# Designing an antibody against a Pseudomonas NPH3 domain-containing protein

The surface covered by this antibody Fv was a loop rich in acidic residues, the helices on either side of it, and a neighbouring patch of largely hydrophobic strands. It belonged to an NPH3 domain-containing protein from Pseudomonas, of which the sequence below may be one domain.

Target: MIIPIQRLSPDTLQRLIEDFVSRDGTDNGDESTESQKVTRVRAELDAGSAVIYYDAEFSQCILAARDQVPPEMIRAWHEEQLS

Starting antibody: VH: EVQLVESGGDLVKPGGSLKLSCAASRFLFSLYGMSWVRQTPDKRLEWVATIKSDGSKKYYPDSVKGRFTISRDNAKNTLYLQMSSLRSEDTAMYYCARIDKKSMGYWGQGTSVTVSS VL: DVVMTQTPLSLPVSLGDQASISCRSSQSLVDSDGNNYLHWYLQKPGQSPKVLMYKASNRFSGVSDRFSGSGSGTDFTLKISRVEAEDLGVYFCSQTYHSPLTFGAGTKLELK

Structure prediction before any mutation:
Amino acid sequence: MIIPIQRLSPDTLQRLIEDFVSRDGTDNGDESTESQKVTRVRAELDAGSAVIYYDAEFSQCILAARDQVPPEMIRAWHEEQLS
Amino acid sequence: EVQLVESGGDLVKPGGSLKLSCAASRFLFSLYGMSWVRQTPDKRLEWVATIKSDGSKKYYPDSVKGRFTISRDNAKNTLYLQMSSLRSEDTAMYYCARIDKKSMGYWGQGTSVTVSS
Amino acid sequence: DVVMTQTPLSLPVSLGDQASISCRSSQSLVDSDGNNYLHWYLQKPGQSPKVLMYKASNRFSGVSDRFSGSGSGTDFTLKISRVEAEDLGVYFCSQTYHSPLTFGAGTKLELK
């Protein structure tokens, strides 16, 4: 189930963004700072190119790029928006 | 509970090749960067390789660059380390690790590689 | 390469003691946002390493509040407020700010 960012507290949203930017790799001194990455992810969430969804299998909220989300979940969310 | 299980460790001669596997379960493997870290017989830990969640970038220290290749198959939830031109100093316990908080957040039990004549 | 120097290399304790382990890096580990990319791991006898602390002072989920981390830049400390038997093993610090990623040599926490 995709969760609108407006339904999350600012602290929860910030923690999900920080988790997202810190799980893909370690820094190598040449990449953007974590703060710069957080700013970019906030823009991606506003644009819809990143989403937050609830994963029932692991009982947790996950921030991911839209293309990393199962297509059936995207379709179910889109159908809910029509109601 | 994140689960990581390494396999493929063996006794090999110098100059030989070996491919290690790490089977991942109980988490969404394709969302996480992964690393290989080895522990040498003197118990020191040495980073070996890192791969981004989509496989788009790979990183190595100079000690293994050109000899080792990290790879992943996200459809099979498996991380790999292809090792070639093995040397005695590559003798170690090899761990796979999931990246969390820019750290090695979860480690497997390891697979043992011995390079000896 | 960034050298991580741990002291002491061996730390004999009695159960219930407070313990303190130092880690120094040859280069700064703090970024412009104030994040310190210094992490602590515990390897218990016969086990693989397990993360305790990330970014100097943050406990990983499930880690006892008896553990606390402090420091910034090049000097870092891990403290155990009351040592228990399950705390025995080898403690490693590690940095993930500079390439290559590097580890300290370890501090063995053992009973007197």

The structures, and every verdict on whether a substitution helped, hurt or made no difference, came from computation rather than experiment. Numbering runs sequentially along each chain, without an antibody scheme. Antibody residues are marked heavy or light, and unmarked residues are the target's.

## The heavy chain at the strands and central loop

The first mutant, heavy L28Y with heavy K102L, ranked level with the start, which remained the running best. In CDR-H1, heavy Tyr28 kept the leucine's packing against Phe58 and Ile62 and added a hydrogen bond to Asp55. In CDR-H3, heavy Leu102 kept a backbone bond to Ser22 but gave up a salt bridge to Asp27, along with an unfavourable approach to Lys37. Gains and losses may have cancelled.

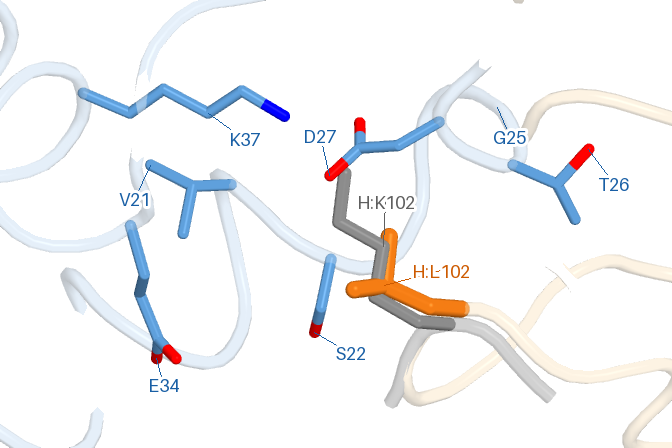
Heavy K102L near Ser22, Asp27 and Lys37, with the old side chain gray, the new one orange and target residues blue. The close-ups each come from a single predicted structure, whose polar contacts are dashed; some don't hold up in repeat predictions, and the text doesn't count them.

Heavy L28K alone was predicted to bind more tightly and became the running best. The lysine still lay against Phe58 and Ile62, and it formed a salt bridge with Asp55. Its hydrocarbon stem and charged tip probably suited a greasy patch bordered by an acid.

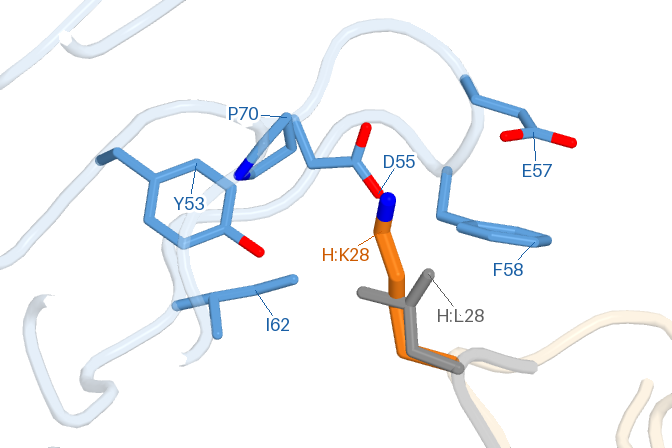
Heavy L28K beside Asp55, Phe58 and Ile62.

## CDR-L1 at the flanking helix

Light D33R with light Y37N ranked far lower. Light Asp33 had hydrogen-bonded to Thr33 and the Ser35 backbone, whereas arginine only grazed Glu18 and Ser35. Light Asn37 lost the tyrosine's contact with Asp27, and the salt bridge from light Lys55 to Glu34 disappeared. Aspartate suits the exposed backbone amides at a helix's start, which may explain part of the loss.

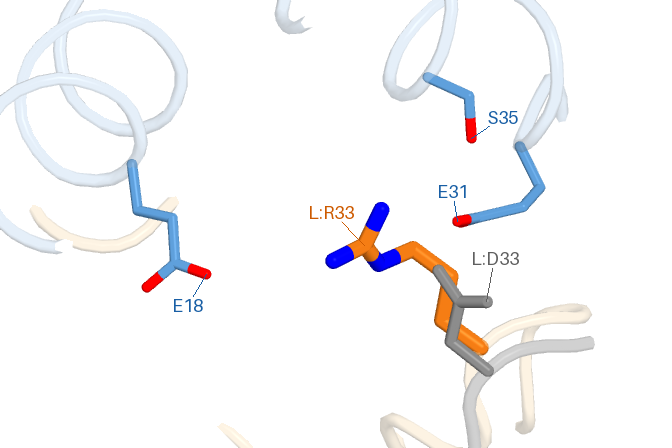
Light D33R near Glu18 and Ser35, with the old binder laid onto the new pose.

## Both chains around the central loop

Heavy L31Y with light T96A was predicted to improve binding, and both were carried forward. Heavy Tyr31 kept the leucine's contacts with Arg23 and Ile62, reached Phe20 and Leu63, and hydrogen-bonded to the Leu63 backbone. Neighbouring heavy Tyr32 gained a bond to Gln60. Light Ala96 stayed against Thr26 but lost a backbone bond to Asp27. The tyrosine looked the likelier contributor, though it was not tested alone.

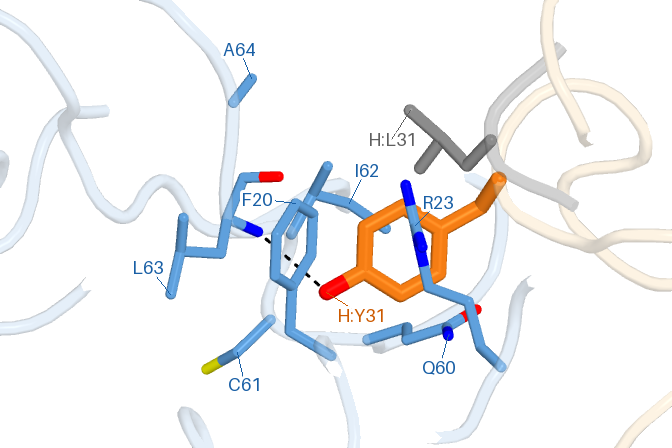
Heavy L31Y among Phe20, Arg23, Ile62 and Leu63.

With heavy K102N and light L101F, the modelled interaction got stronger, giving a new running best. Heavy Asn102 kept the Ser22 backbone bond and Thr26 contact while trading Glu34 for Gly25, so a short polar group may have fitted the loop more snugly. Light Phe101 rested on Asn28, where leucine had touched Thr26. Either substitution could have been responsible.

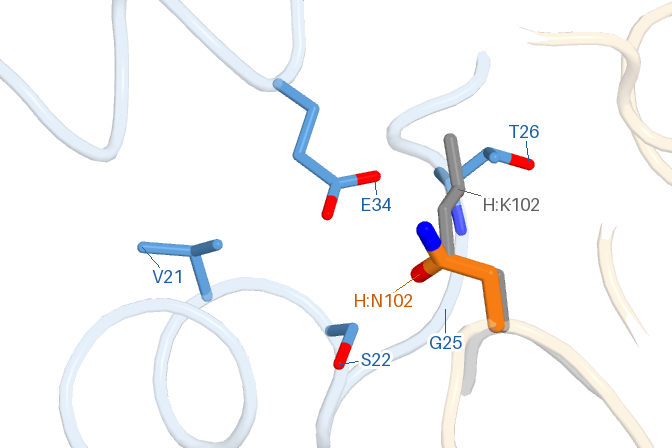
Heavy K102N beside Ser22, Gly25 and Thr26.

## The heavy chain near Asp19 and Arg23

Heavy G33R with heavy K101S was far less likely to bind, by the model, and the complex could not be placed reliably. Heavy Gly33 had bonded through its backbone to Arg23 and Asp24, probably leaving little room for arginine. Serine could not reproduce the salt bridge from heavy Lys101 to Asp19. Both explanations rested on the old contacts alone.

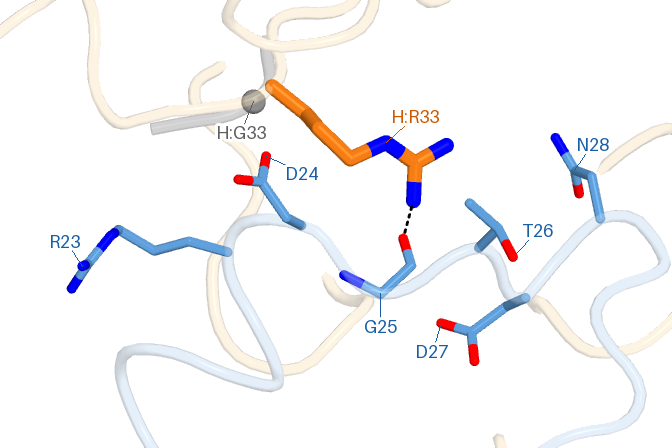
Heavy G33R with the target stretch from Arg23 to Asn28.

Heavy K28Y with heavy K101L was predicted to bind more weakly. Heavy Tyr28 reduced the Asp55 salt bridge to a hydrogen bond, while heavy Leu101 held the Ser22 backbone but merely leaned on Asp19. Removing positive charge beside both acids was the likely cost.

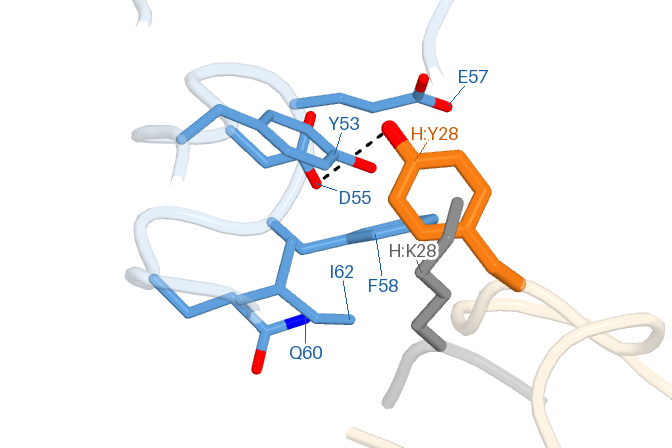
Heavy K28Y near Asp55, Phe58 and Ile62.

Heavy T50N with heavy K101Y ranked lower. Heavy Thr50 had only brushed Asp24, and asparagine found no lasting partner. Heavy Tyr101 lay against Asp19 without pairing its charge, and a new salt bridge from heavy Lys57 to Glu31 apparently did not compensate.

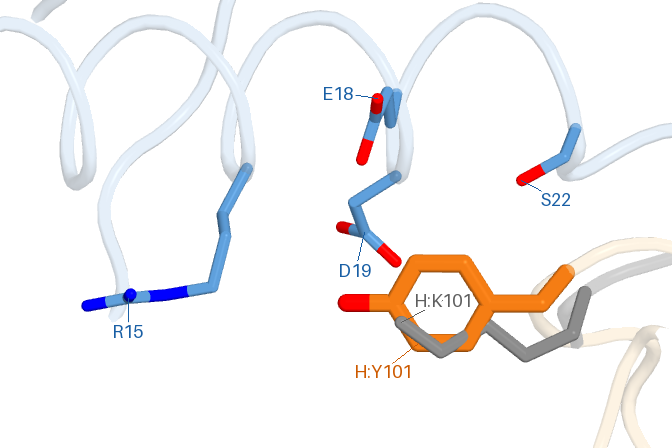
Heavy K101Y near Glu18, Asp19 and Ser22.

## The Phe20 patch and the loop's edge

Heavy Y31F with light S32R was predicted to impair binding. Without its hydroxyl, the ring lost the Leu63 backbone bond and exchanged Phe20 and Leu63 for Tyr53, Ala64 and Gln68. Light Arg32 gained a bond to the Glu31 backbone and firmer contact with Thr33 than serine had made. The hydroxyl may have positioned the ring, although the arginine could not be ruled out as a cause.

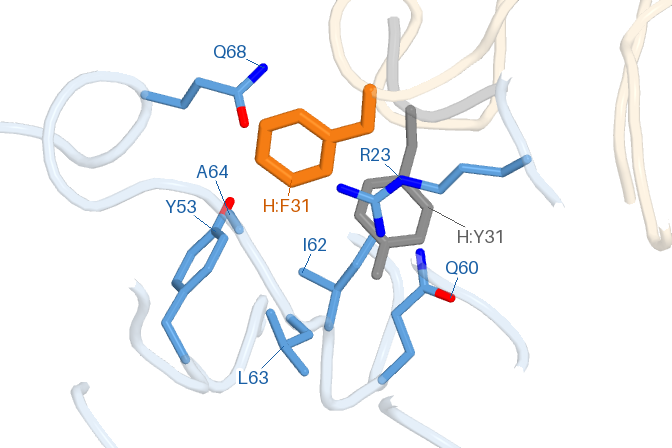
Heavy Y31F among Arg23, Tyr53, Ile62 and Leu63.

With heavy Y59L alone, the modelled interaction got weaker. This CDR-H2 tyrosine had hydrogen-bonded to Asp27 and touched Asn28, while leucine met only Thr26. The antibody shifted and heavy Tyr31 lost its Leu63 bond, suggesting that heavy Tyr59 helped set the overall orientation.

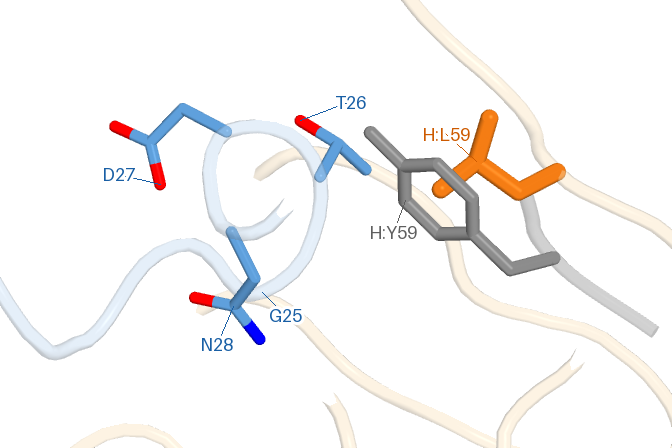
Heavy Y59L beside Thr26, Asp27 and Asn28.

Heavy Y31N with light K55V was predicted to bind far more weakly. The small asparagine scarcely reached the patch that tyrosine had filled, and light Val55 lost the Glu34 salt bridge. Heavy Lys28 also let go of Asp55, so both ends of the interface seemed to loosen.

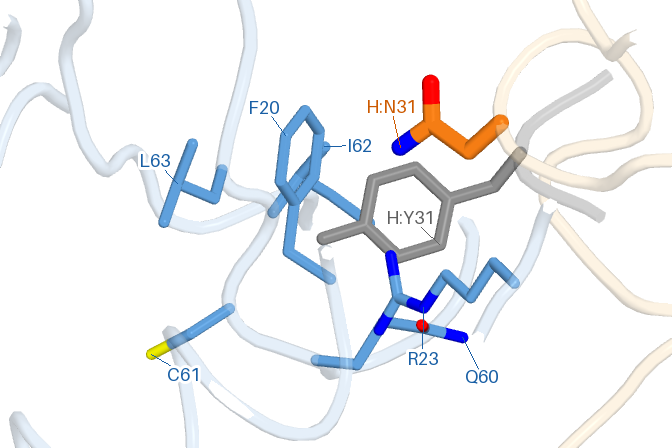
Heavy Y31N near Phe20, Arg23, Ile62 and Leu63.

## The stretch from Asp24 to Gly29

Heavy S53R, light Y37R and the reversion light F101L together ranked higher and became the running best. Where serine had hydrogen-bonded to Asp24, heavy Arg53 formed a salt bridge, and it also lay against Phe20 and bonded to its backbone. Light Arg37 replaced packing on Thr26 with a bond to that residue's backbone, and light Leu101 touched both Thr26 and Asn28. Heavy Asp100 gained a salt bridge to Arg23. Better charge pairing was a plausible cause, but no substitution was isolated.

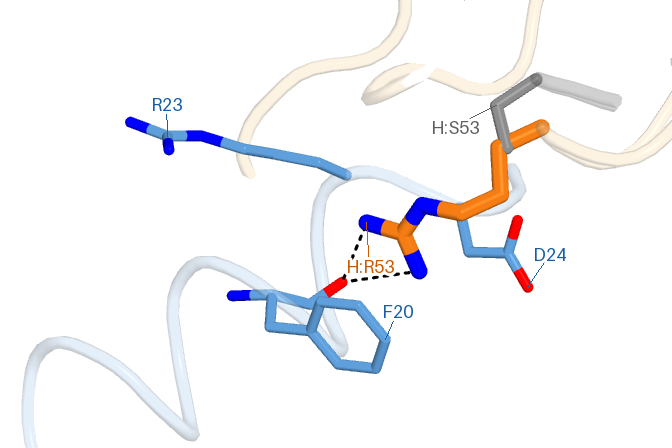
Heavy S53R beside Phe20, Arg23 and Asp24.

Light S99Q with light P100T left predicted binding about the same and was not kept. Light Gln99 still bonded to Asn28, now through its own backbone, and light residue 100 barely reached Asn28 in either form.

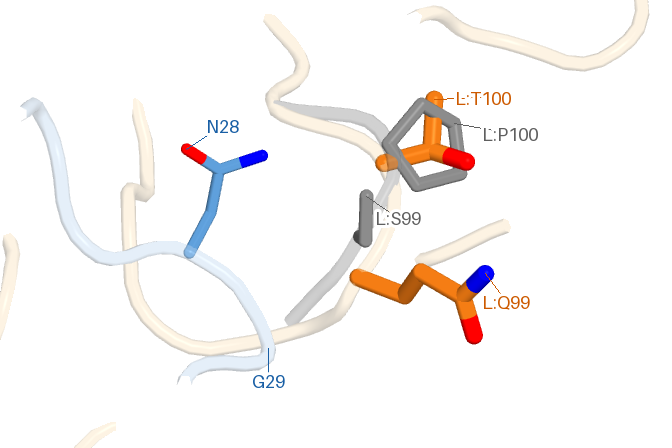
Light S99Q and light P100T near Asn28 and Gly29.

The light L101P mutant was less likely to bind, by the model. Proline kept Asn28 but lost Thr26, as did heavy Ile99 and heavy Asn102. Looser packing around that threonine may have outweighed a new salt bridge from light Arg37 to Asp27. Proline's rigid backbone could also have mattered, since phenylalanine here had missed Thr26 in a mutant that ranked higher.

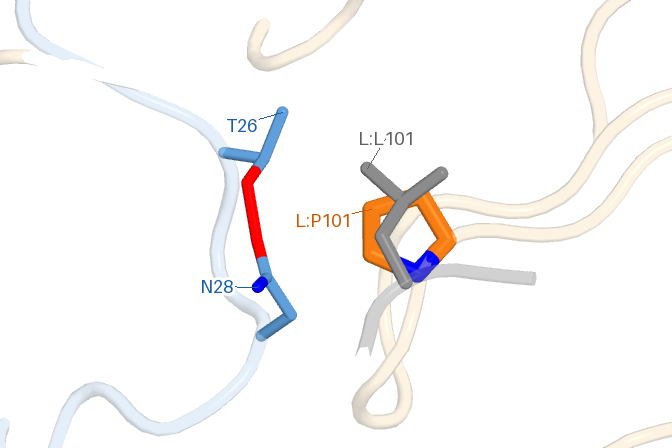
Light L101P beside Thr26 and Asn28.

Heavy K52M, heavy N102L and light A96T together were predicted to impair binding. Heavy Met52 touched Asp24 as lysine had, and light Thr96 sat more firmly on Thr26 than alanine. Heavy Leu102 kept the Ser22 bond but lost the asparagine's bonds to Gly25 and Asp27, while CDR-L3 lost bonds to Asn28 and Gly29. This polar loop was probably served less well by packing alone.

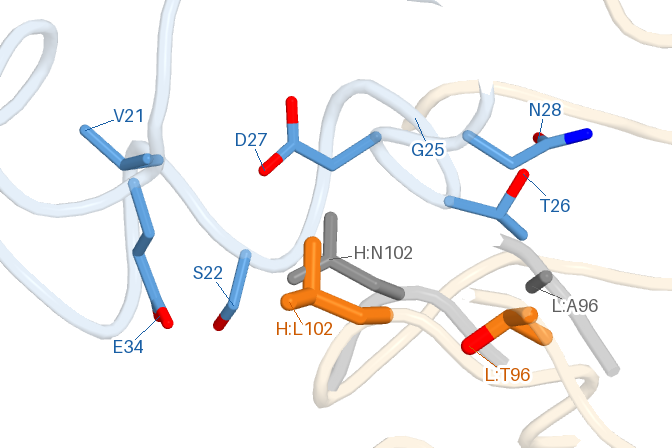
Heavy N102L and light A96T around Ser22, Gly25, Thr26 and Asp27.

## The whole interface

The best design carried heavy L28K, L31Y, S53R and K102N with light Y37R and T96A, and it ranked far higher than the start.

Its sequence: VH: EVQLVESGGDLVKPGGSLKLSCAASRFKFSYYGMSWVRQTPDKRLEWVATIKRDGSKKYYPDSVKGRFTISRDNAKNTLYLQMSSLRSEDTAMYYCARIDKNSMGYWGQGTSVTVSS VL: DVVMTQTPLSLPVSLGDQASISCRSSQSLVDSDGNNRLHWYLQKPGQSPKVLMYKASNRFSGVSDRFSGSGSGTDFTLKISRVEAEDLGVYFCSQAYHSPLTFGAGTKLELK

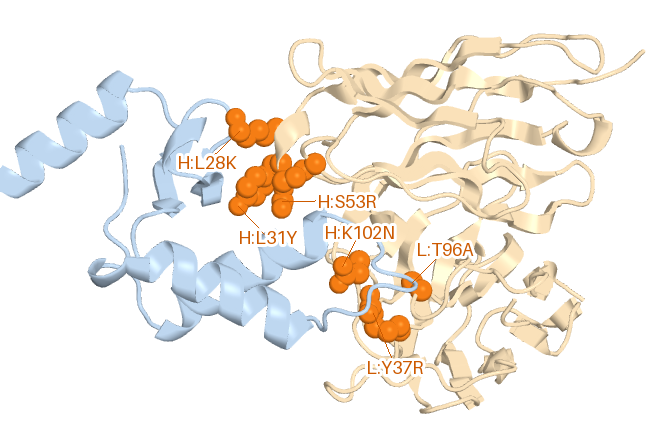
The final complex, with the target pale blue, the binder pale orange and side chains that differ from the start as orange spheres.

The predictions favoured positive side chains facing the target's acids: heavy Lys28 at Asp55, heavy Arg53 at Asp24, heavy Lys101 at Asp19 and light Lys55 at Glu34. Of these, only heavy Lys28 was tested alone. They also favoured tyrosine at heavy 31, with its ring on the hydrophobic patch and its hydroxyl at the Leu63 backbone. Along the loop, they preferred tyrosine at heavy 59, a short polar residue at heavy 102 and a hydrophobic residue such as leucine at light 101.

The things to avoid, by the model, were proline at light 101 and removing those positive charges. Arginine was not welcome everywhere, however. Although the evidence came from paired substitutions, the predictions favoured keeping glycine at heavy 33, where the backbones met, and aspartate at light 33, against the Ser35 backbone.